Antibody replacements against the B5 domain of phenylalanine–tRNA ligase

A phenylalanine at the end of a helix is the landmark of this site on the target, the B5 domain of the phenylalanine–tRNA ligase beta subunit from Rhodospirillum rubrum. The binder is an antibody Fv, numbered sequentially along each chain. Every structure, gain, loss and tie described here is computed rather than measured.

Target: VWRRTIALRPARVARLGGVAVERAEMVAKLRALGCTVEDDGAEALRVDPPSWRVDIGAEHDLIEEVVRLHGFDLVPA

Starting design: VH: QVQLVQSGAEVKKPGASVKVSCKAFGYTFTTGFIHWVRQAPGQGLEWVGWINPSNGYTKYAQKFQGRVTMTRDTSISTAYMELSRLRSDDTAVYYCARGVLRGGFMRFDVWGQGTMVTVSS VL: DIQMTQSPSSVSASVGDRVTIACRASQDIRNYLNWYQQRPGKAPQLLIYAASSLQSGVPSRFSGSGSGTDFTLTINSLQPEDFATYYCQQQYGPSSTFGGGTKLEIK

Modelled complex:
Amino acid sequence: VWRRTIALRPARVARLGGVAVERAEMVAKLRALGCTVEDDGAEALRVDPPSWRVDIGAEHDLIEEVVRLHGFDLVPA
Amino acid sequence: QVQLVQSGAEVKKPGASVKVSCKAFGYTFTTGFIHWVRQAPGQGLEWVGWINPSNGYTKYAQKFQGRVTMTRDTSISTAYMELSRLRSDDTAVYYCARGVLRGGFMRFDVWGQGTMVTVSS
Amino acid sequence: DIQMTQSPSSVSASVGDRVTIACRASQDIRNYLNWYQQRPGKAPQLLIYAASSLQSGVPSRFSGSGSGTDFTLTINSLQPEDFATYYCQQQYGPSSTFGGGTKLEIK
Repeated sequence: VWRRTIALRPARVARLGGVAVERAEMVAKLRALGCTVEDDGAEALRVDPPSWRVDIGAEHDLIEEVVRLHGFDLVPA
Repeated sequence: QVQLVQSGAEVKKPGASVKVSCKAFGYTFTTGFIHWVRQAPGQGLEWVGWINPSNGYTKYAQKFQGRVTMTRDTSISTAYMELSRLRSDDTAVYYCARGVLRGGFMRFDVWGQGTMVTVSS
Repeated sequence: DIQMTQSPSSVSASVGDRVTIACRASQDIRNYLNWYQQRPGKAPQLLIYAASSLQSGVPSRFSGSGSGTDFTLTINSLQPEDFATYYCQQQYGPSSTFGGGTKLEIK
């Protein structure tokens, strides 16, 4: 079975996605999506998307998913 | 068995408000979103918004911003939608639906029976 | 807002026919598209989620395809209980939009 590991740089989520999301929140959201996420403290997270998400092939796809899922988790006003 | 049960039909005059309830059975109320969708007679489905019962956060369709308020009471597993400054074109059946966000996909897998709201002078 | 356009608005068909219903999004929504069936006088019911995944309990004669902006619902070998109105729905972000619906009538 082929696996796809994508490097996700958390700094790029804020820069390209326009929202501030904590590193731990990114990991939690990606795992909830079904990704395997390795966080060894390096600049980038190592992310393996689930096999059924053939639409996730690059860092920008992961950034989009983090931003999209962030929109459902807002804290009450 | 999972079920959403809504309050009964309402008849209102223009300018009034209506509050529709949606009581959840058969699952942990805080684990899913409650969406509201309306349907005018002979027309299609129109999304109104959602509430996340776990934290009370809401999202409304732009068309309803300023007129709709969604709330919940977790002690009785009930969500509410209140629509103010009613007009005749608000006449519709109002549905609640459970939205399950799984693997990144939001889907409305359980629907209430609908509440008819009629706005007439 | 993302606009969802369904076509046709209505279709007449006979039991046993194959029917296709189209849904187009005003922007790329990847596979964040659901299909619902609504029988007269009833609440809608989920048929398809994630563009092509069949909801539990839905007959295999229903299938969904497409990604991006163009999506199709197909009913193979139409049954009497399939005469209903069908809606697509996008949930790309936290806001949602339904298509205008396609009414499937007996010929």

At the start, target F72 is surrounded by heavy-chain F33, W50, L101 and M106 and light-chain Q91 and P94. Nearby, light-chain R30, Y32 and Y92 meet a charged patch of target R53, D55, E64, E65 and R68. Each mutant is built from and compared with the working design, the best so far, and its replacements carry forward only where stated.

1. Heavy-chain F33→Y with light-chain P94→L is predicted to render the binder less potent. F33 in CDR-H1 rests against target F72, and P94 in CDR-L3 against target G71 and F72. The mutant has no reliable pose, so its contacts are unknown. Losing the rigid proline may loosen the loop, but neither replacement is tested alone.

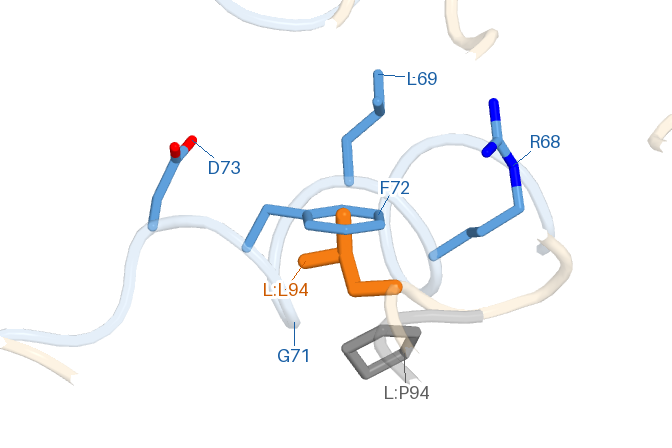
Light-chain P94→L is overlaid on the earlier pose, with the old side chain gray, the new one orange and target residues, including G71 and F72, blue. Dashes in these pictures mark polar contacts in a single prediction; only those that persist from model to model count as bonds in the text.

2. Here is what heavy-chain R102→V with light-chain L54→R and P94→L does: it lowers predicted affinity. Of the original residues, only P94 steadily touches the target, and the mutant cannot be placed with confidence. P94→L is common to both setbacks, which makes it a suspect without proving the case.

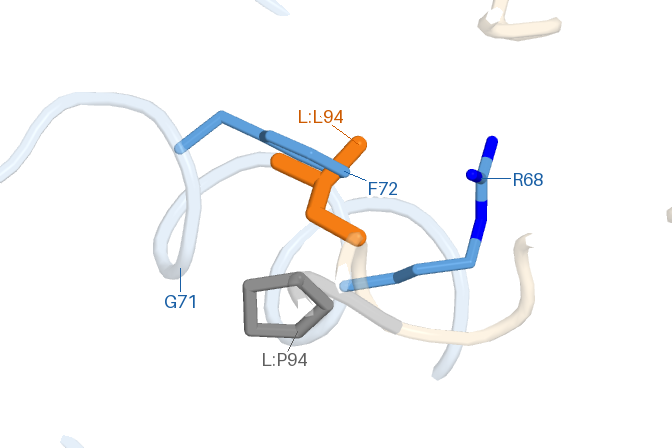
Light-chain P94→L is overlaid on the earlier pose beside target R68, G71 and F72.

3. Given heavy-chain F33→Y and G103→F, the model expects greatly improved binding. Y33 still lies against target F72 and adds a hydrogen bond to its backbone. In CDR-H3, G103 only grazes the target, whereas F103 covers target L33, G34 and W52, although heavy-chain F105 loses its contact with target R53. Both the new hydroxyl and the buried ring could contribute, and both replacements enter the working design.

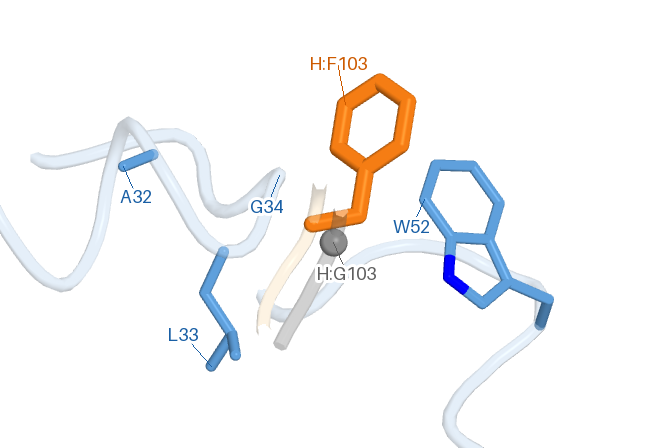
Heavy-chain G103→F is shown with target A32, L33, G34 and W52.

4. After heavy-chain Y33→F and light-chain Y92→P, the modelled interface is plausibly far less stable. Y33 loses the hydroxyl that bonds to target F72. Y92 in CDR-L3 lies against target E64 and R68 and hydrogen-bonds to both, a role proline seems unlikely to fill. No dependable pose emerges to show which loss matters more.

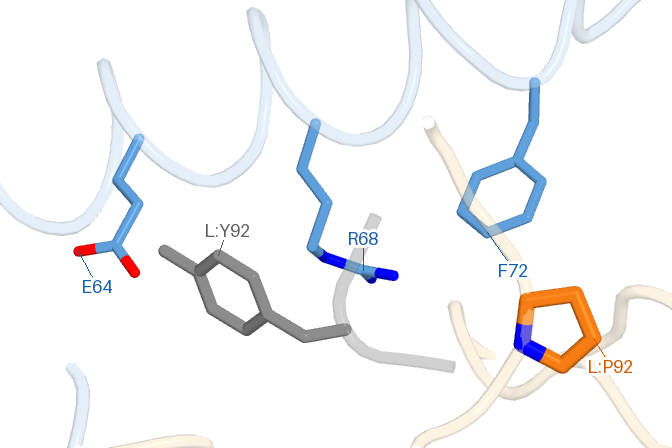
Light-chain Y92→P is overlaid on the earlier pose near target E64, R68 and F72.

5. Heavy-chain Y33→E plus N55→D, versus the working design: predicted far worse. Beforehand, Y33 engages target F72, and N55 in CDR-H2 hydrogen-bonds to target D73. The mutant's placement is uncertain, but it removes a ring and introduces two negative charges that target D73 may repel.

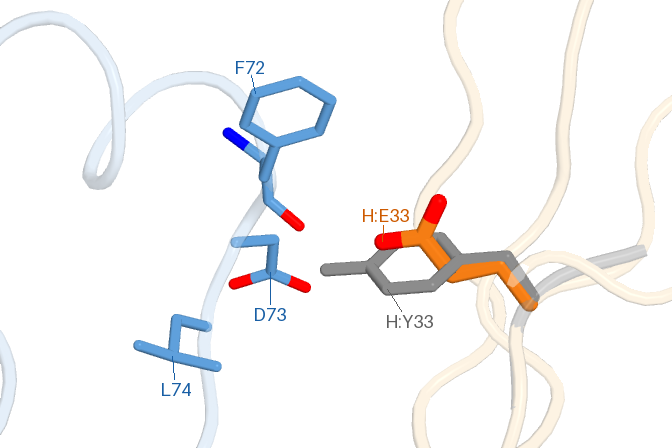
Heavy-chain Y33→E is overlaid on the earlier pose near target F72, D73 and L74.

6. Heavy-chain Y33→F with S54→G is predicted to make the binder much less potent. S54 only brushes target V75, while Y33 bonds to the backbone of target F72. The mutant yields no trustworthy pose. The missing hydroxyl is a reasonable explanation, though glycine could also make CDR-H2 too flexible.

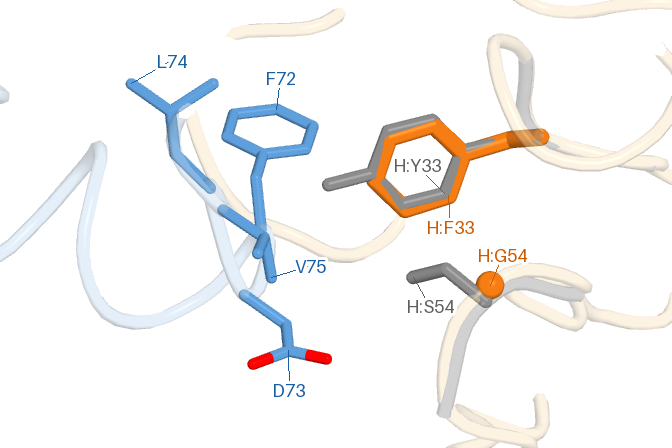
Heavy-chain Y33→F and S54→G are overlaid on the earlier pose beside target F72 through V75.

7. Heavy-chain F103→L leaves predicted affinity about unchanged. Leucine keeps the contact with target W52 but gives up those with L33 and G34. A smaller hydrophobic side chain apparently suffices on this patch. The working design retains F103.

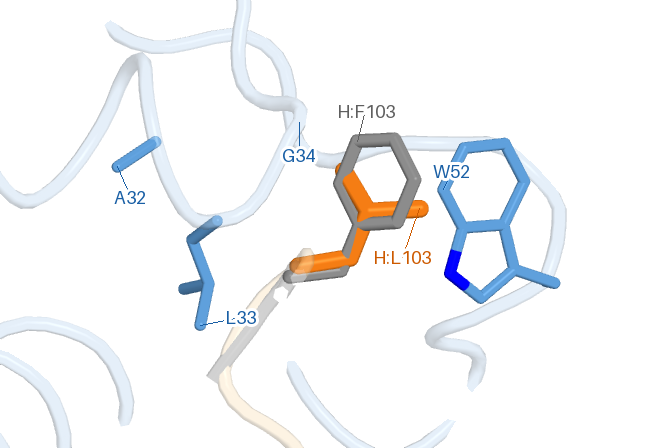
Heavy-chain F103→L is shown with target A32, L33, G34 and W52.

8. With heavy-chain S54→M and F103→L and light-chain Y32→W, the model expects sharply diminished binding. M54 finds no lasting contact, and L103 leans on target L33. In CDR-L1, Y32 hydrogen-bonds to target R53, E65 and R68, but W32 merely rests against the two arginines. Light-chain Y92 also loses its hold on target R68. Since F103→L alone is tolerated, the disrupted polar network is the likeliest cause.

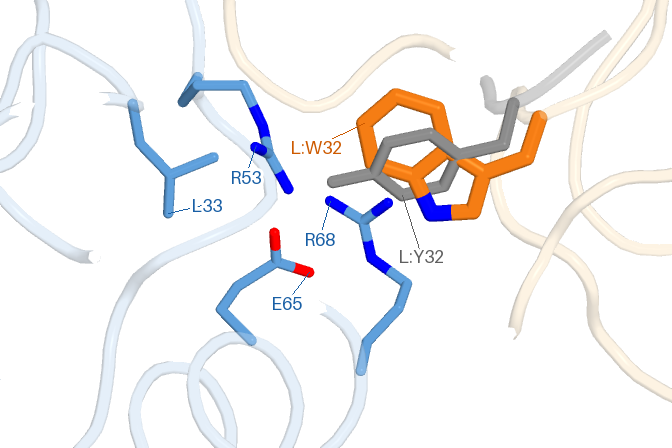
Light-chain Y32→W is shown with target L33, R53, E65 and R68.

9. The computed interface after heavy-chain F103→W and M106→I is plausibly much less stable. F103 covers the patch around target W52, and M106 touches target F72. The new contacts cannot be assigned reliably. Tryptophan may be too bulky, or branched isoleucine may fit poorly where flexible methionine sits.

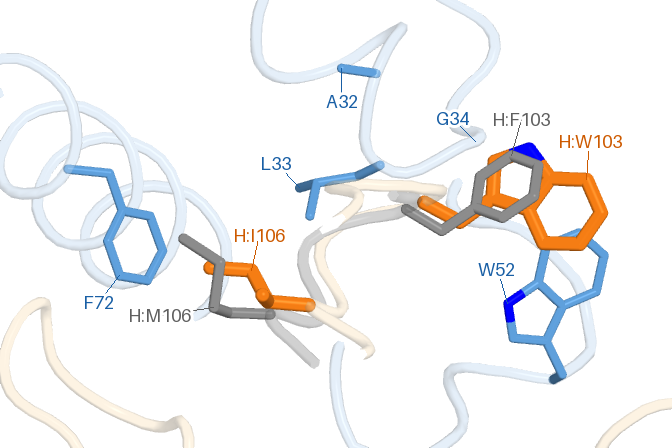
Heavy-chain F103→W and M106→I are shown with target L33, G34, W52 and F72.

10. Light-chain R30→H, versus the working design: predicted worse. R30 in CDR-L1 forms salt bridges with target D55, D61 and E64, despite the like charge of target R53 nearby. Histidine touches D55 and hydrogen-bonds to D55 and E64, but makes no salt bridges. Shorter and mostly neutral, it probably complements this acidic cluster only partly.

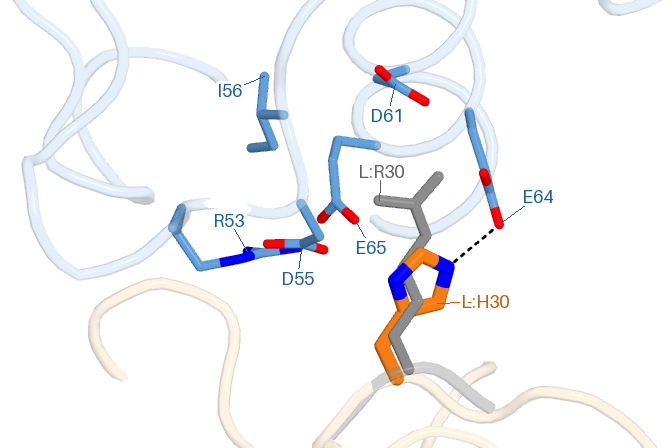
Light-chain R30→H is shown with target R53, D55, D61 and E64.

11. Light-chain N31→S is predicted to render the binder more potent. Neither side chain makes steady contact with the target from this CDR-L1 position, so the contacts do not explain the gain. S31 joins the working design.

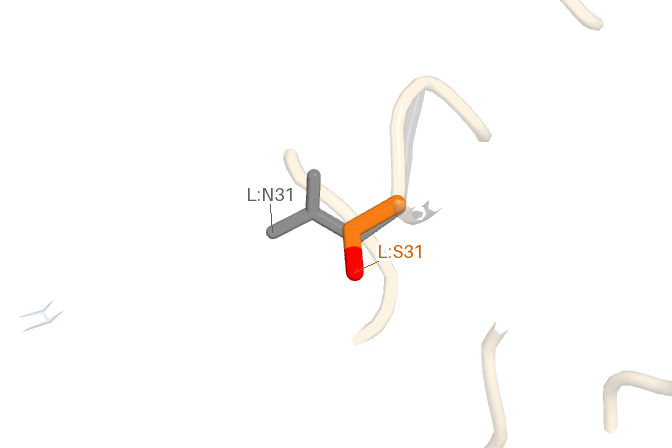
Light-chain N31→S is shown with no target residue close enough to draw.

12. Light-chain Y32→K and Y92→K together lower predicted affinity steeply. Between them, the tyrosines hydrogen-bond to target R53, E64, E65 and R68, and both rings press against R68. The mutant has no credible pose. Lysines might pair with the glutamates, but they lack flat rings and may be repelled by the arginines.

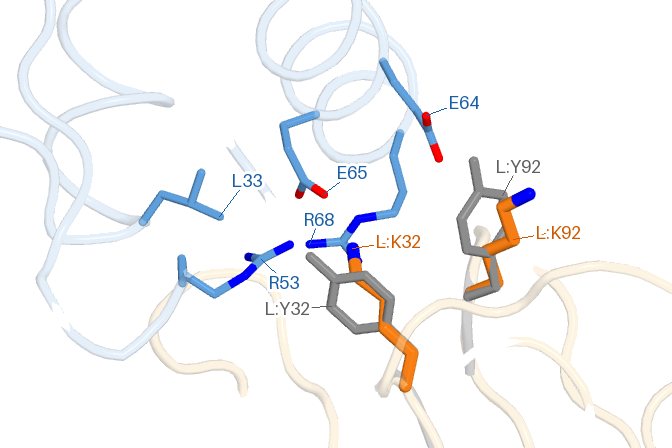
Light-chain Y32→K and Y92→K are overlaid on the earlier pose near target R53, E64, E65 and R68.

13. Given heavy-chain G32→D and Y57→Q, the model expects diminished binding. Position 32 has no steady contact either way. Y57 in CDR-H2 lies against target D73, and Q57 keeps that contact, bonds to the D73 backbone and reaches target V75. These added contacts do not account for the decline, which might instead reflect loop strain from D32 or the lost aromatic ring.

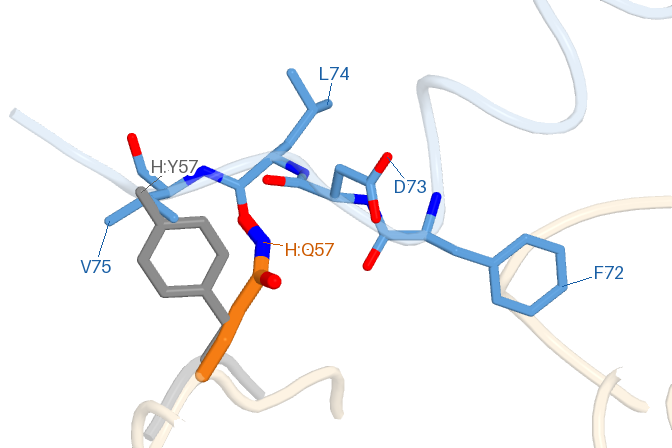
Heavy-chain Y57→Q is shown with target F72 through V75.

14. After heavy-chain G104→F with light-chain Q91→L and Y92→V, the modelled interface is plausibly far less stable. G104 and Y92 both use their backbones to hydrogen-bond to target R68, Y92 also engages target E64, and Q91 makes only glancing contact. The mutant's pose is unresolved. Crowding at position 104 and loss of the tyrosine are both possible causes.

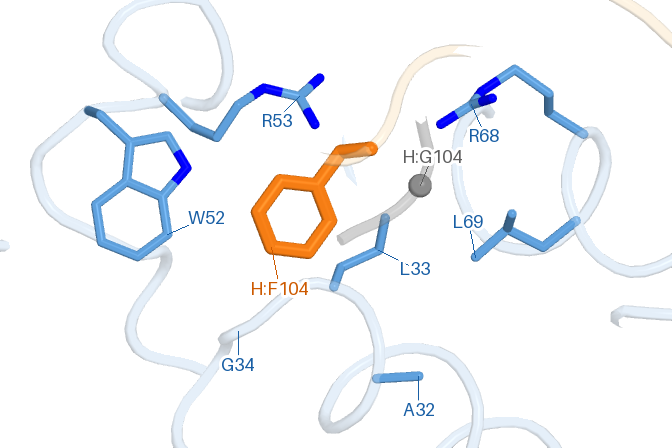
Heavy-chain G104→F is shown with target L33, W52, R53, R68 and L69.

15. Light-chain R30→L, versus the working design: predicted far worse. The salt bridges to target D55, D61 and E64 disappear, and leucine only skims target R53, D55 and E65. Together with the milder loss for histidine, this suggests that hydrogen bonds recover part of what arginine supplies, while a nonpolar side chain offers little.

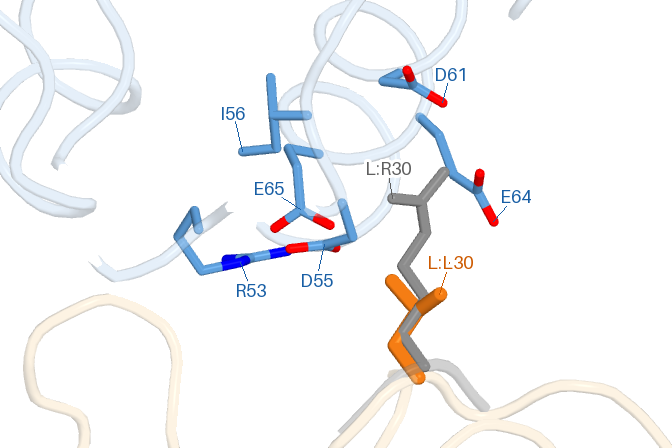
Light-chain R30→L is shown with target R53, D55, D61, E64 and E65.

16. Heavy-chain P53→L with light-chain Q91→N and G93→Q is predicted to make the binder more potent. N91 gains a hydrogen bond from its backbone to target R68, which Q91 scarcely reaches. Position 93 stays marginal, and position 53 has no steady contact before or after. Heavy-chain W50 now lies against target D73, and heavy-chain N52 and N55 hydrogen-bond to it, while heavy-chain Y33 loses its packing against target F72. Removing the proline may let CDR-H2 settle differently, but no replacement is isolated. All three carry forward.

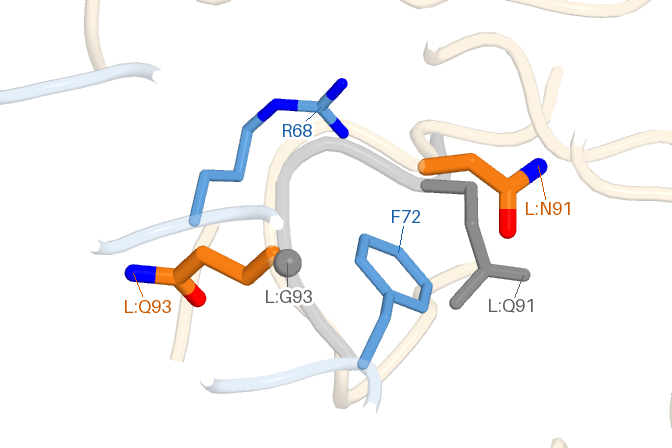
Light-chain Q91→N and G93→Q are shown with target R68 and F72.

Mutant 16 is the best design overall, with a confidently modelled interface and much better predicted binding than the start. It carries heavy-chain F33→Y, P53→L and G103→F and light-chain N31→S, Q91→N and G93→Q.

Final design: VH: QVQLVQSGAEVKKPGASVKVSCKAFGYTFTTGYIHWVRQAPGQGLEWVGWINLSNGYTKYAQKFQGRVTMTRDTSISTAYMELSRLRSDDTAVYYCARGVLRFGFMRFDVWGQGTMVTVSS VL: DIQMTQSPSSVSASVGDRVTIACRASQDIRSYLNWYQQRPGKAPQLLIYAASSLQSGVPSRFSGSGSGTDFTLTINSLQPEDFATYYCQQNYQPSSTFGGGTKLEIK

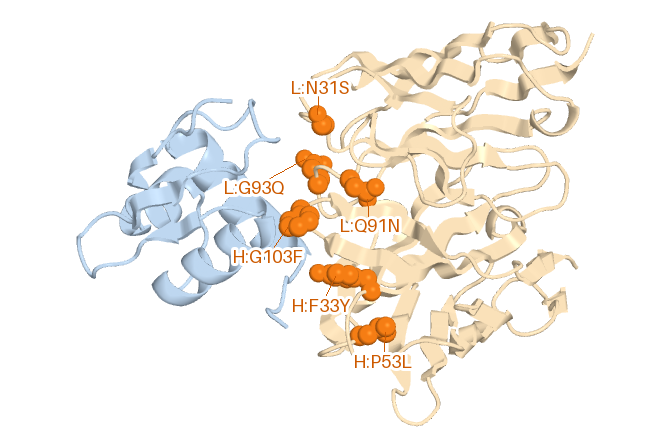
The final complex is shown with the target pale blue, the binder pale orange and the side chains that differ from the start as orange spheres.

Around target F72, the predictions favor a hydrophobic enclosure of heavy-chain W50, L101 and M106 and light-chain P94, with a tyrosine at heavy-chain 33 to bond to the target backbone. In the best design, heavy-chain N52 and N55 give target D73 neutral hydrogen-bond partners. The patch at target L33 and W52 suits phenylalanine or leucine at heavy-chain 103.

On the charged patch, the predictions favor arginine at light-chain 30 and tyrosines at light-chain 32 and 92, while the backbones of heavy-chain G104 and light-chain N91 hold target R68. The clearest thing to avoid is losing the charge at light-chain 30. Evidence from combined replacements also argues against exchanging those tyrosines or heavy-chain Y33, putting leucine at light-chain 94, or bringing acidic side chains near target D73.